Target, a Bdellovibrio helicase or one domain of it: MKRSNELLPFTSDGCSMSPNGTPKEPEAFLQCCVRHDYHYWQGGTVEQKAGADEELRSCISNASDKKTGDLYWVGVRVGGGPEFKTPFRWGYGWRQHRGYDALSADEEEQVFTKTKDIDWDGIYRSLKK

Starting binder, a 64-residue minibinder with three helices: QEELKEKAEEIMRLYFGGDYDDMSPAERKEYEEIRKMIQKLMDEGDDEELISFLKALISALKNQ

The site centers on a helical stretch of the target, where Leu71, Trp73, Val74, Gly75, Val78 and Gly79 form a largely nonpolar surface bordered by the charged Lys66, Lys67, Asp70 and Arg77. Target loops add Met17, Glu83, Phe84 and Thr86.

Nobody has measured binding here; every structure and outcome comes from a computer prediction. Each step edits the template, meaning the best binder so far.

## Step 1: Positions 30 and 57

Binder Glu30 forms a salt bridge with target Arg77, and binder Leu57 rests against target Gly75 and Val78. Is Glu30Lys + Leu57Asn worth pursuing for binding?

No, it is predicted to bind far worse, and no reliable bound structure emerges. Lysine may repel the arginine and asparagine may suit the nonpolar surface poorly, but this step cannot separate the two.

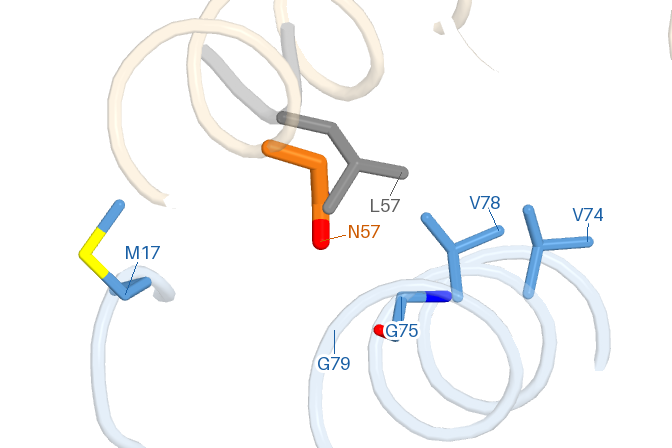
Leu57Asn near target Gly75 and Val78, with the old side chain gray, the new one orange and target residues blue. Dashes in these pictures mark polar contacts in a single prediction; some don't hold up in repeat predictions, and the text doesn't count them.

## Step 2: Position 40

On binder helix 2, Lys40 pairs with target Asp70 but also lies near the like-charged target Lys66. Judge the Lys40Asp variant: does binding drop?

No, predicted binding holds steady, and the template stays. Asp40 has no consistent partner, and binder Ala60 loses touch with target Met17. The lysine's attraction and repulsion may roughly cancel, leaving little to lose.

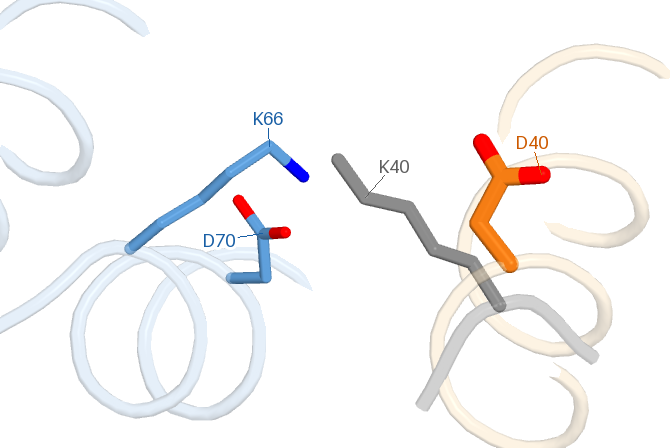
Lys40Asp beside target Lys66 and Asp70.

## Step 3: Position 34

Ile34, on binder helix 2, nestles among target Trp73, Arg77 and Val78. Is binding diminished in the Ile34Trp variant?

Yes, predicted binding is diminished. The variant cannot be placed on the target with confidence, so its contacts are unknown. Tryptophan's double ring is probably too bulky for a space that fits isoleucine.

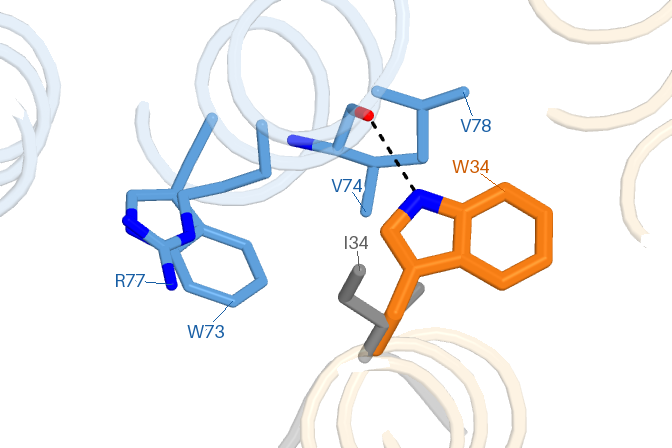
Ile34Trp among target Trp73, Val74, Arg77 and Val78.

## Step 4: Position 49

Glu49, early in binder helix 3, leans on target Leu71. Is Glu49Gly predicted to improve on the template?

No, it is a large step backward, with no dependable binding arrangement. Glycine removes the side chain that covers Leu71, and its flexibility may also loosen the helix.

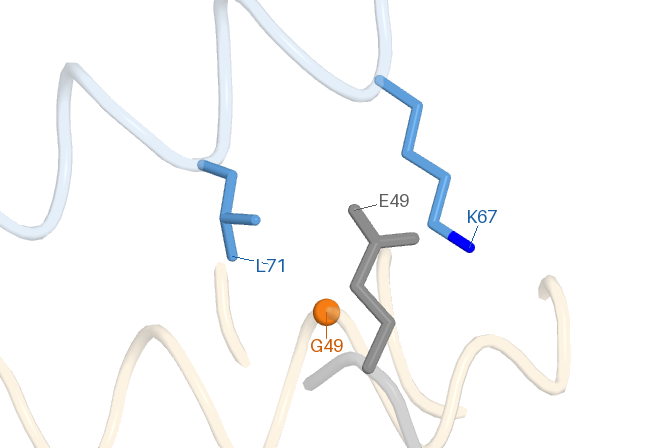
Glu49Gly, overlaid on the template's bound position, near target Lys67 and Leu71.

## Step 5: Position 30

Glu30 reaches from binder helix 2 to make its salt bridge with target Arg77. Is Glu30Pro predicted to strengthen or weaken binding?

It is predicted to weaken it, and the binder's placement becomes uncertain. Proline carries no charge and cannot donate a helical backbone hydrogen bond, so either the lost pairing or a distorted helix could be responsible.

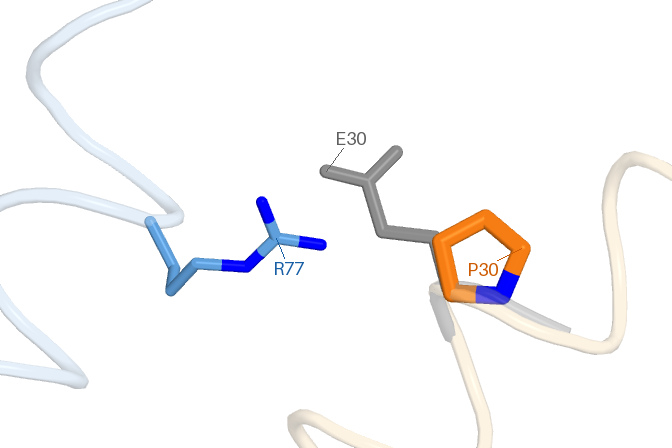
Glu30Pro next to target Arg77.

## Step 6: Position 59

Ser59, on binder helix 3, makes no lasting contact with the target. Is Ser59Glu worth pursuing?

Not for binding, which is predicted to be about unchanged, so the edit is left behind. Glu59 finds no partner either, which probably explains why the added charge matters so little.

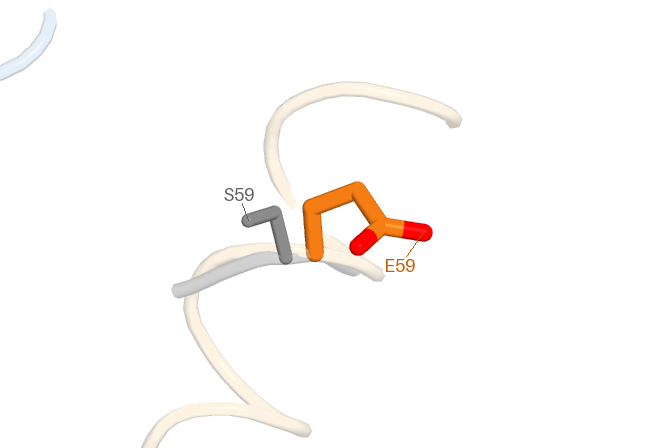
Ser59Glu, with no target residue near enough to draw.

## Step 7: Position 37

Met37, on binder helix 2, lies across target Asp70, Trp73 and Val74. Judge the Met37Leu variant: does binding drop?

Yes, it drops in the prediction, which offers no trustworthy complex. Both side chains are nonpolar and similar in size, but branched leucine may be unable to follow the surface as flexible methionine does.

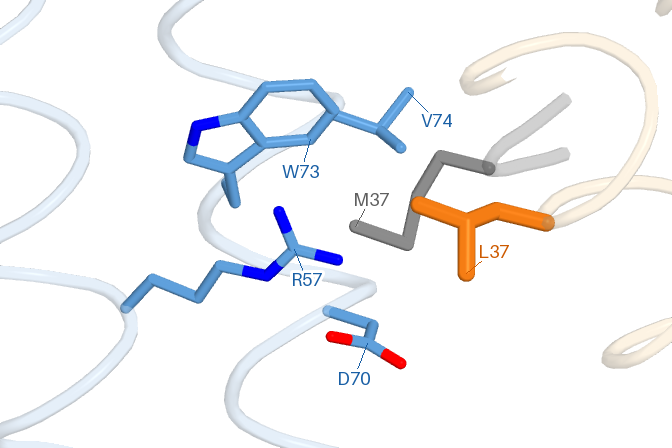
Met37Leu with target Arg57, Asp70, Trp73 and Val74.

## Step 8: Positions 49 and 57

On binder helix 3, Glu49 touches target Leu71, while Leu57 covers target Gly75 and Val78. Is binding diminished in Glu49Lys + Leu57Pro?

Yes, computed binding is diminished, and the bound arrangement is unresolved. A proline within the helix is a plausible cause, though the charge reversal could also contribute.

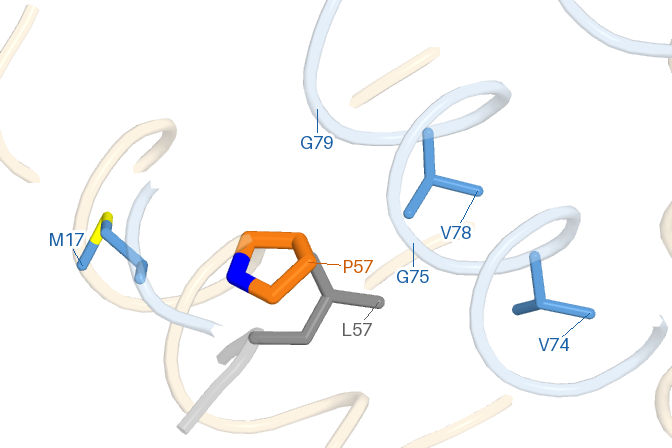
Leu57Pro facing target Met17, Val74, Gly75, Val78 and Gly79.

## Step 9: Position 60

The small Ala60, late in binder helix 3, touches target Met17. Is Ala60Leu predicted to improve on the template?

Yes, it is an improvement and becomes the new template. Leu60 settles against target Gly79 instead of Met17, while binder Leu57 gives up its contact with target Val78. Glycine leaves the target backbone exposed, and the longer nonpolar side chain probably covers surface that alanine cannot reach.

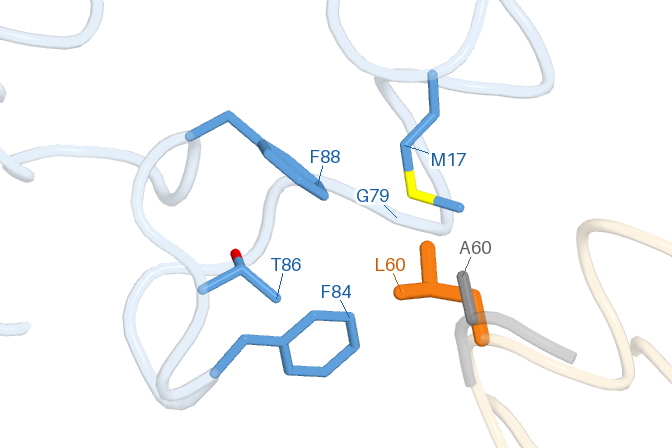
Ala60Leu among target Met17, Gly79, Phe84, Thr86 and Phe88.

## Step 10: Position 40

Binder Lys40 still bridges to target Asp70, close to target Lys66. Is Lys40Arg predicted to strengthen or weaken binding?

Neither; predicted binding stays about the same, and lysine remains. Arg40 keeps both the salt bridge and the like-charged neighbor, presumably preserving their balance. A salt bridge between binder Asp46 and target Lys67 disappears without evident cost.

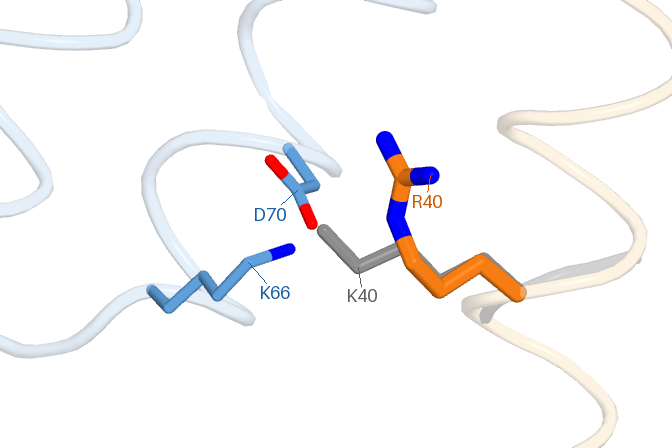
Lys40Arg beside target Lys66 and Asp70.

## Step 11: Positions 57 and 61

In helix 3 of the current template, Leu57 lies on target Gly75 and Leu61 on target Val78. Is Leu57Thr + Leu61Val worth pursuing for binding?

No, it is predicted to bind far worse, with no clear placement on the target. Both replacements are shorter and branch next to the backbone, which may cost reach and helix stability. Neither can be blamed alone.

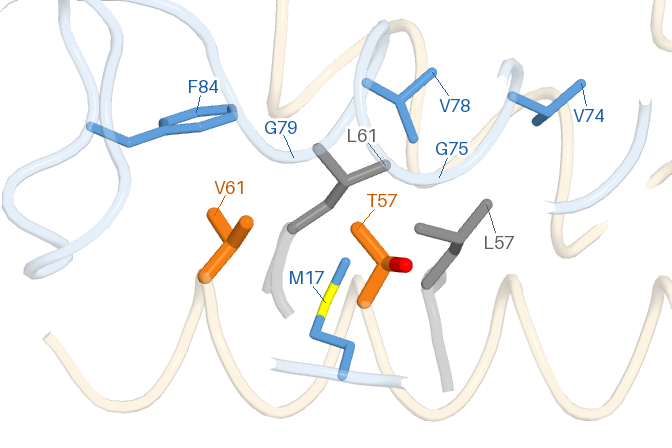
Leu57Thr + Leu61Val near target Gly75, Val78 and Phe84.

## Step 12: Position 57

Binder Leu57 covers target Gly75 with a purely hydrocarbon side chain. Judge Leu57Asn on its own: does binding drop?

Yes, predicted binding drops sharply. Asn57 touches target Val78, while binder Leu60 and Leu61 lose target Gly79 and Val78, respectively. New contacts from binder Tyr15, Asp46 and Phe53 to target Phe84, Lys67 and Tyr72, in that order, do not compensate. A polar amide is probably costly to bury here, and this edit could have been enough to cause the loss in step 1.

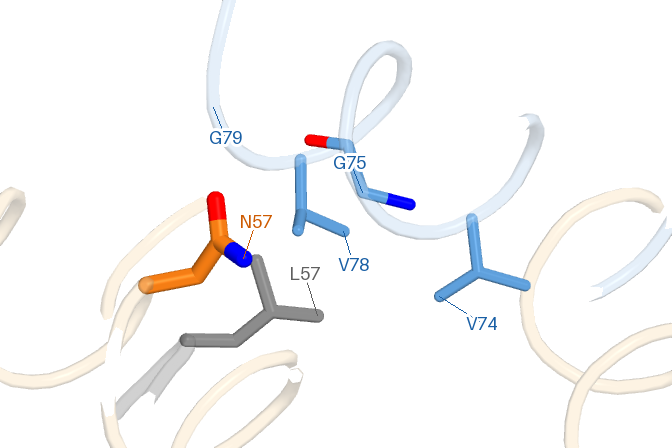
Leu57Asn facing target Val74, Gly75, Val78 and Gly79.

## Step 13: Position 30

In this template, binder Glu30 only grazes target Arg77. Is binding diminished in the Glu30Arg variant?

Yes, modelled binding is diminished. Arg30 also just grazes Arg77, while binder Glu33 gains contact with target Trp73 and binder Leu60 with target Met17. These contacts do not explain the loss. Charge acting over a distance might, since every variant tried without the acid at position 30 fares worse.

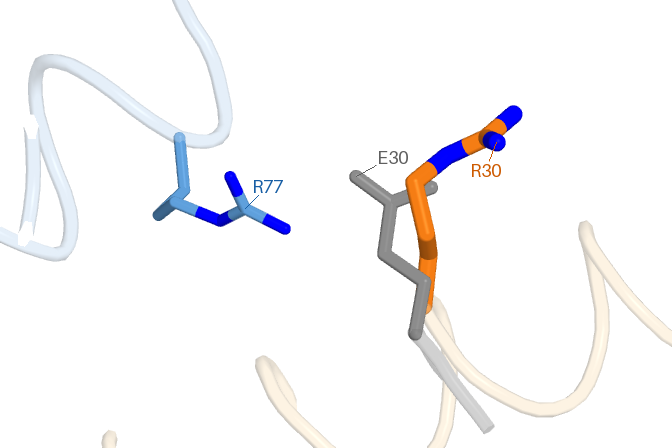
Glu30Arg next to target Arg77.

## Step 14: Position 15

Tyr15, on binder helix 1, hydrogen-bonds to the backbone of target Arg77 and rests on target Val78. Is Tyr15Lys predicted to improve on the template?

Yes, it is an improvement, and it is carried forward. Lys15 keeps both interactions and adds a hydrogen bond to the Val78 backbone and a salt bridge with target Glu83. Binder Leu57 regains Val78, while binder Leu41 loses target Lys67. Lysine likely suits this spot because its hydrocarbon stem lies on the valine while its charged tip reaches backbone oxygens and the acid.

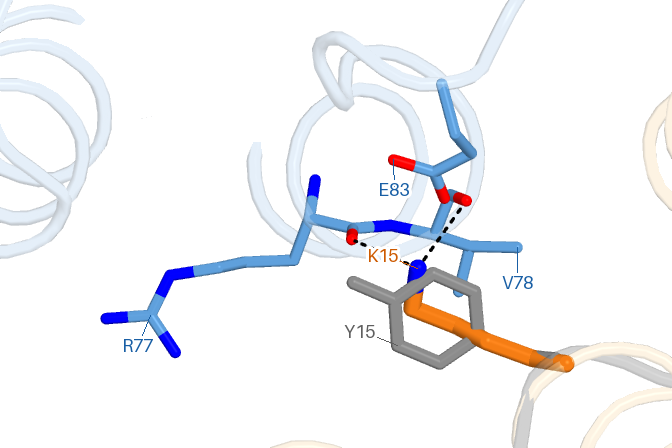
Tyr15Lys with target Arg77, Val78 and Glu83.

## Step 15: Position 50

Leu50, on binder helix 3, only brushes target Leu71. Is Leu50Val predicted to strengthen or weaken binding?

Neither; predicted binding is about level, and the template keeps leucine. Val50 sits more fully against Leu71, but that closer contact apparently brings no net benefit.

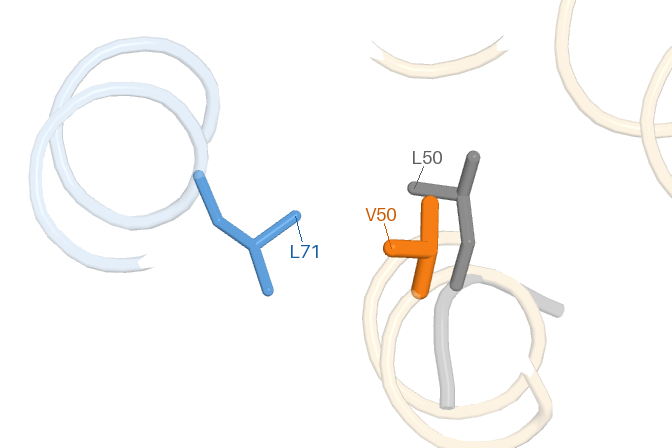
Leu50Val beside target Leu71.

## Step 16: Position 40

Binder Lys40 remains paired with target Asp70 and near target Lys66. Is Lys40Ala worth pursuing?

Not for binding; the prediction is essentially unchanged, and the edit is not kept. Ala40 has no stable contact, and binder Leu41 recovers target Lys67. With acidic, basic and small residues performing alike, this position seems to contribute little.

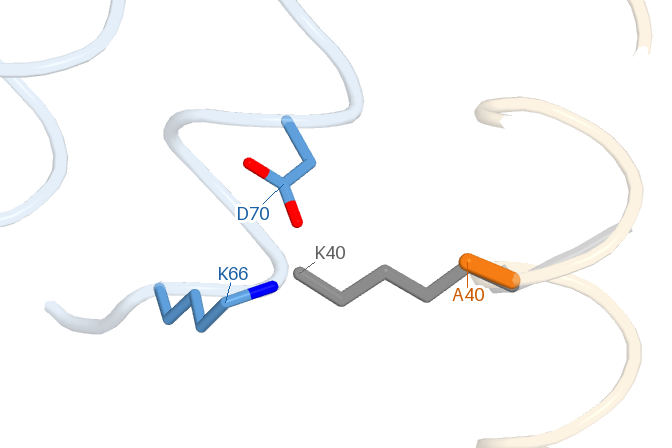
Lys40Ala beside target Lys66 and Asp70.

## Step 17: Positions 11 and 56

Ile11, on binder helix 1, contacts target Val78, and Ala56, on binder helix 3, skims target Met17. Judge Ile11Val + Ala56Lys: does binding drop?

No, predicted binding climbs, and both edits enter the template. Val11 still meets Val78, and Lys56 still only skims Met17. The contacts leave the gain unexplained, and neither edit can be credited separately.

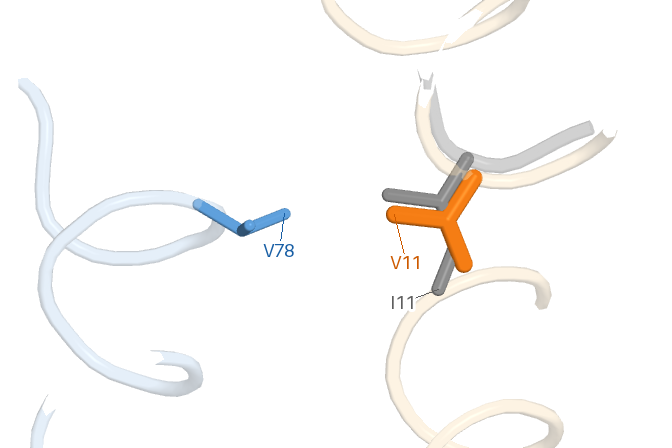
Ile11Val next to target Val78.

## Step 18: Position 53

Phe53, on binder helix 3, spreads over target Leu71, Val74 and Gly75. Is binding diminished in the Phe53Val variant?

No; predicted binding is enhanced, and the variant becomes the template. Val53 hardly reaches those residues. Binder Leu50 now presses on target Leu71, and binder Leu61 leaves target Val78. Removing the ring may let the helix seat more comfortably, though the contacts alone do not establish why it helps.

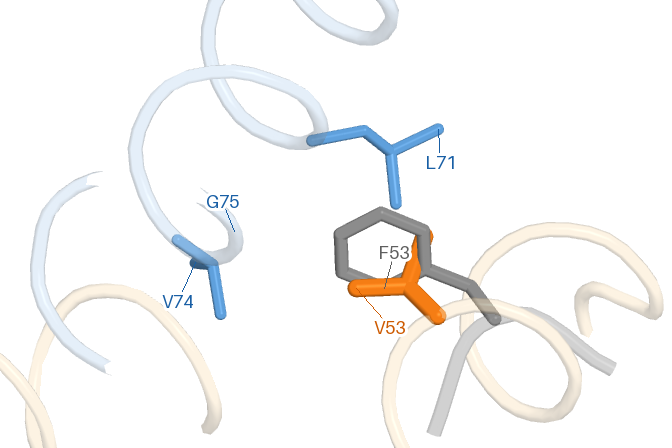
Phe53Val facing target Leu71, Val74 and Gly75.

## Step 19: Position 38

Ile38, on binder helix 2, sits against target Val74. Is Ile38Leu predicted to improve on the template?

No, the two are roughly equal, so isoleucine stays. Leu38 makes the same contact, suggesting that this spot accepts either nonpolar shape.

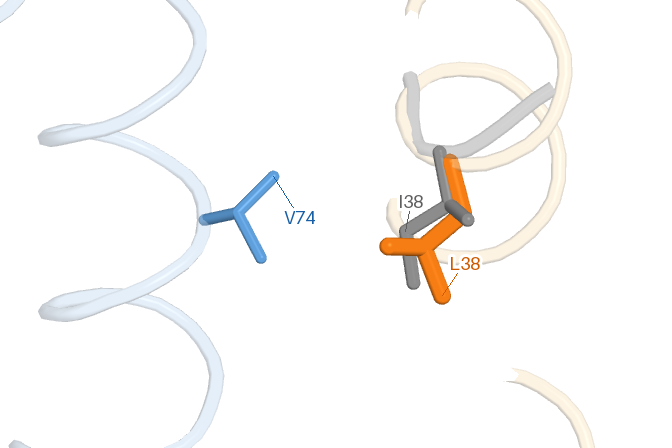
Ile38Leu beside target Val74.

## The resulting binder and its target

The best design is the template from step 18, which carries Ile11Val + Tyr15Lys + Phe53Val + Ala56Lys + Ala60Leu. It is predicted to bind far better than the start, and its interface is modelled with confidence.

Final sequence: QEELKEKAEEVMRLKFGGDYDDMSPAERKEYEEIRKMIQKLMDEGDDEELISVLKKLISLLKNQ

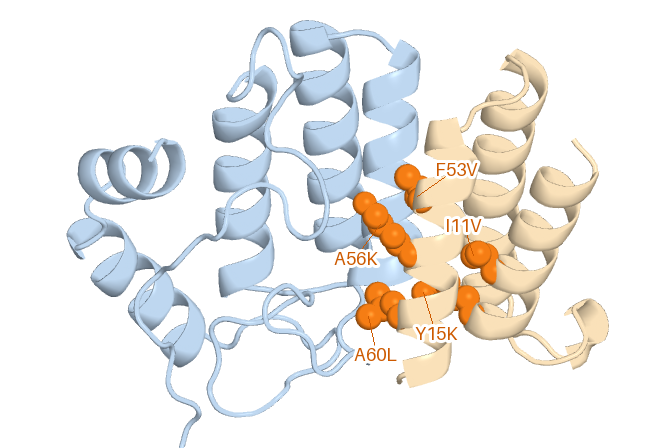
The whole final complex, with the target pale blue, the binder pale orange and side chains changed from the start as orange spheres.

The predictions favor a binder that covers the target's helical surface with well-fitted nonpolar side chains. On binder helix 2, Ile34, Met37, Ile38 and Leu41 together cover target Leu71, Trp73, Val74 and Val78. On helix 3, Glu49 and Leu50 meet target Leu71, Leu57 covers target Gly75 and Val78, and Leu60 reaches target Gly79 and Phe84. The preferred size depends on the position: leucine outperforms alanine at 60, yet valine outperforms phenylalanine at 53.

Around that core, the predictions favor complementary charge, with binder Lys15 facing target Glu83 and the Val78 backbone, and binder Glu30 joining Glu33 at target Arg77. Binder Val11 and Lys56 are supported only as a pair, with Lys56 hydrogen-bonding to the backbone of target Met17 in the final model. Binder positions 38, 40, 50 and 59 tolerate the replacements tried without gaining from them.

The predictions argue against a polar residue in place of binder Leu57, glycine at 49, a positive charge or proline at 30, tryptophan at 34, and even the modest swap of methionine for leucine at 37.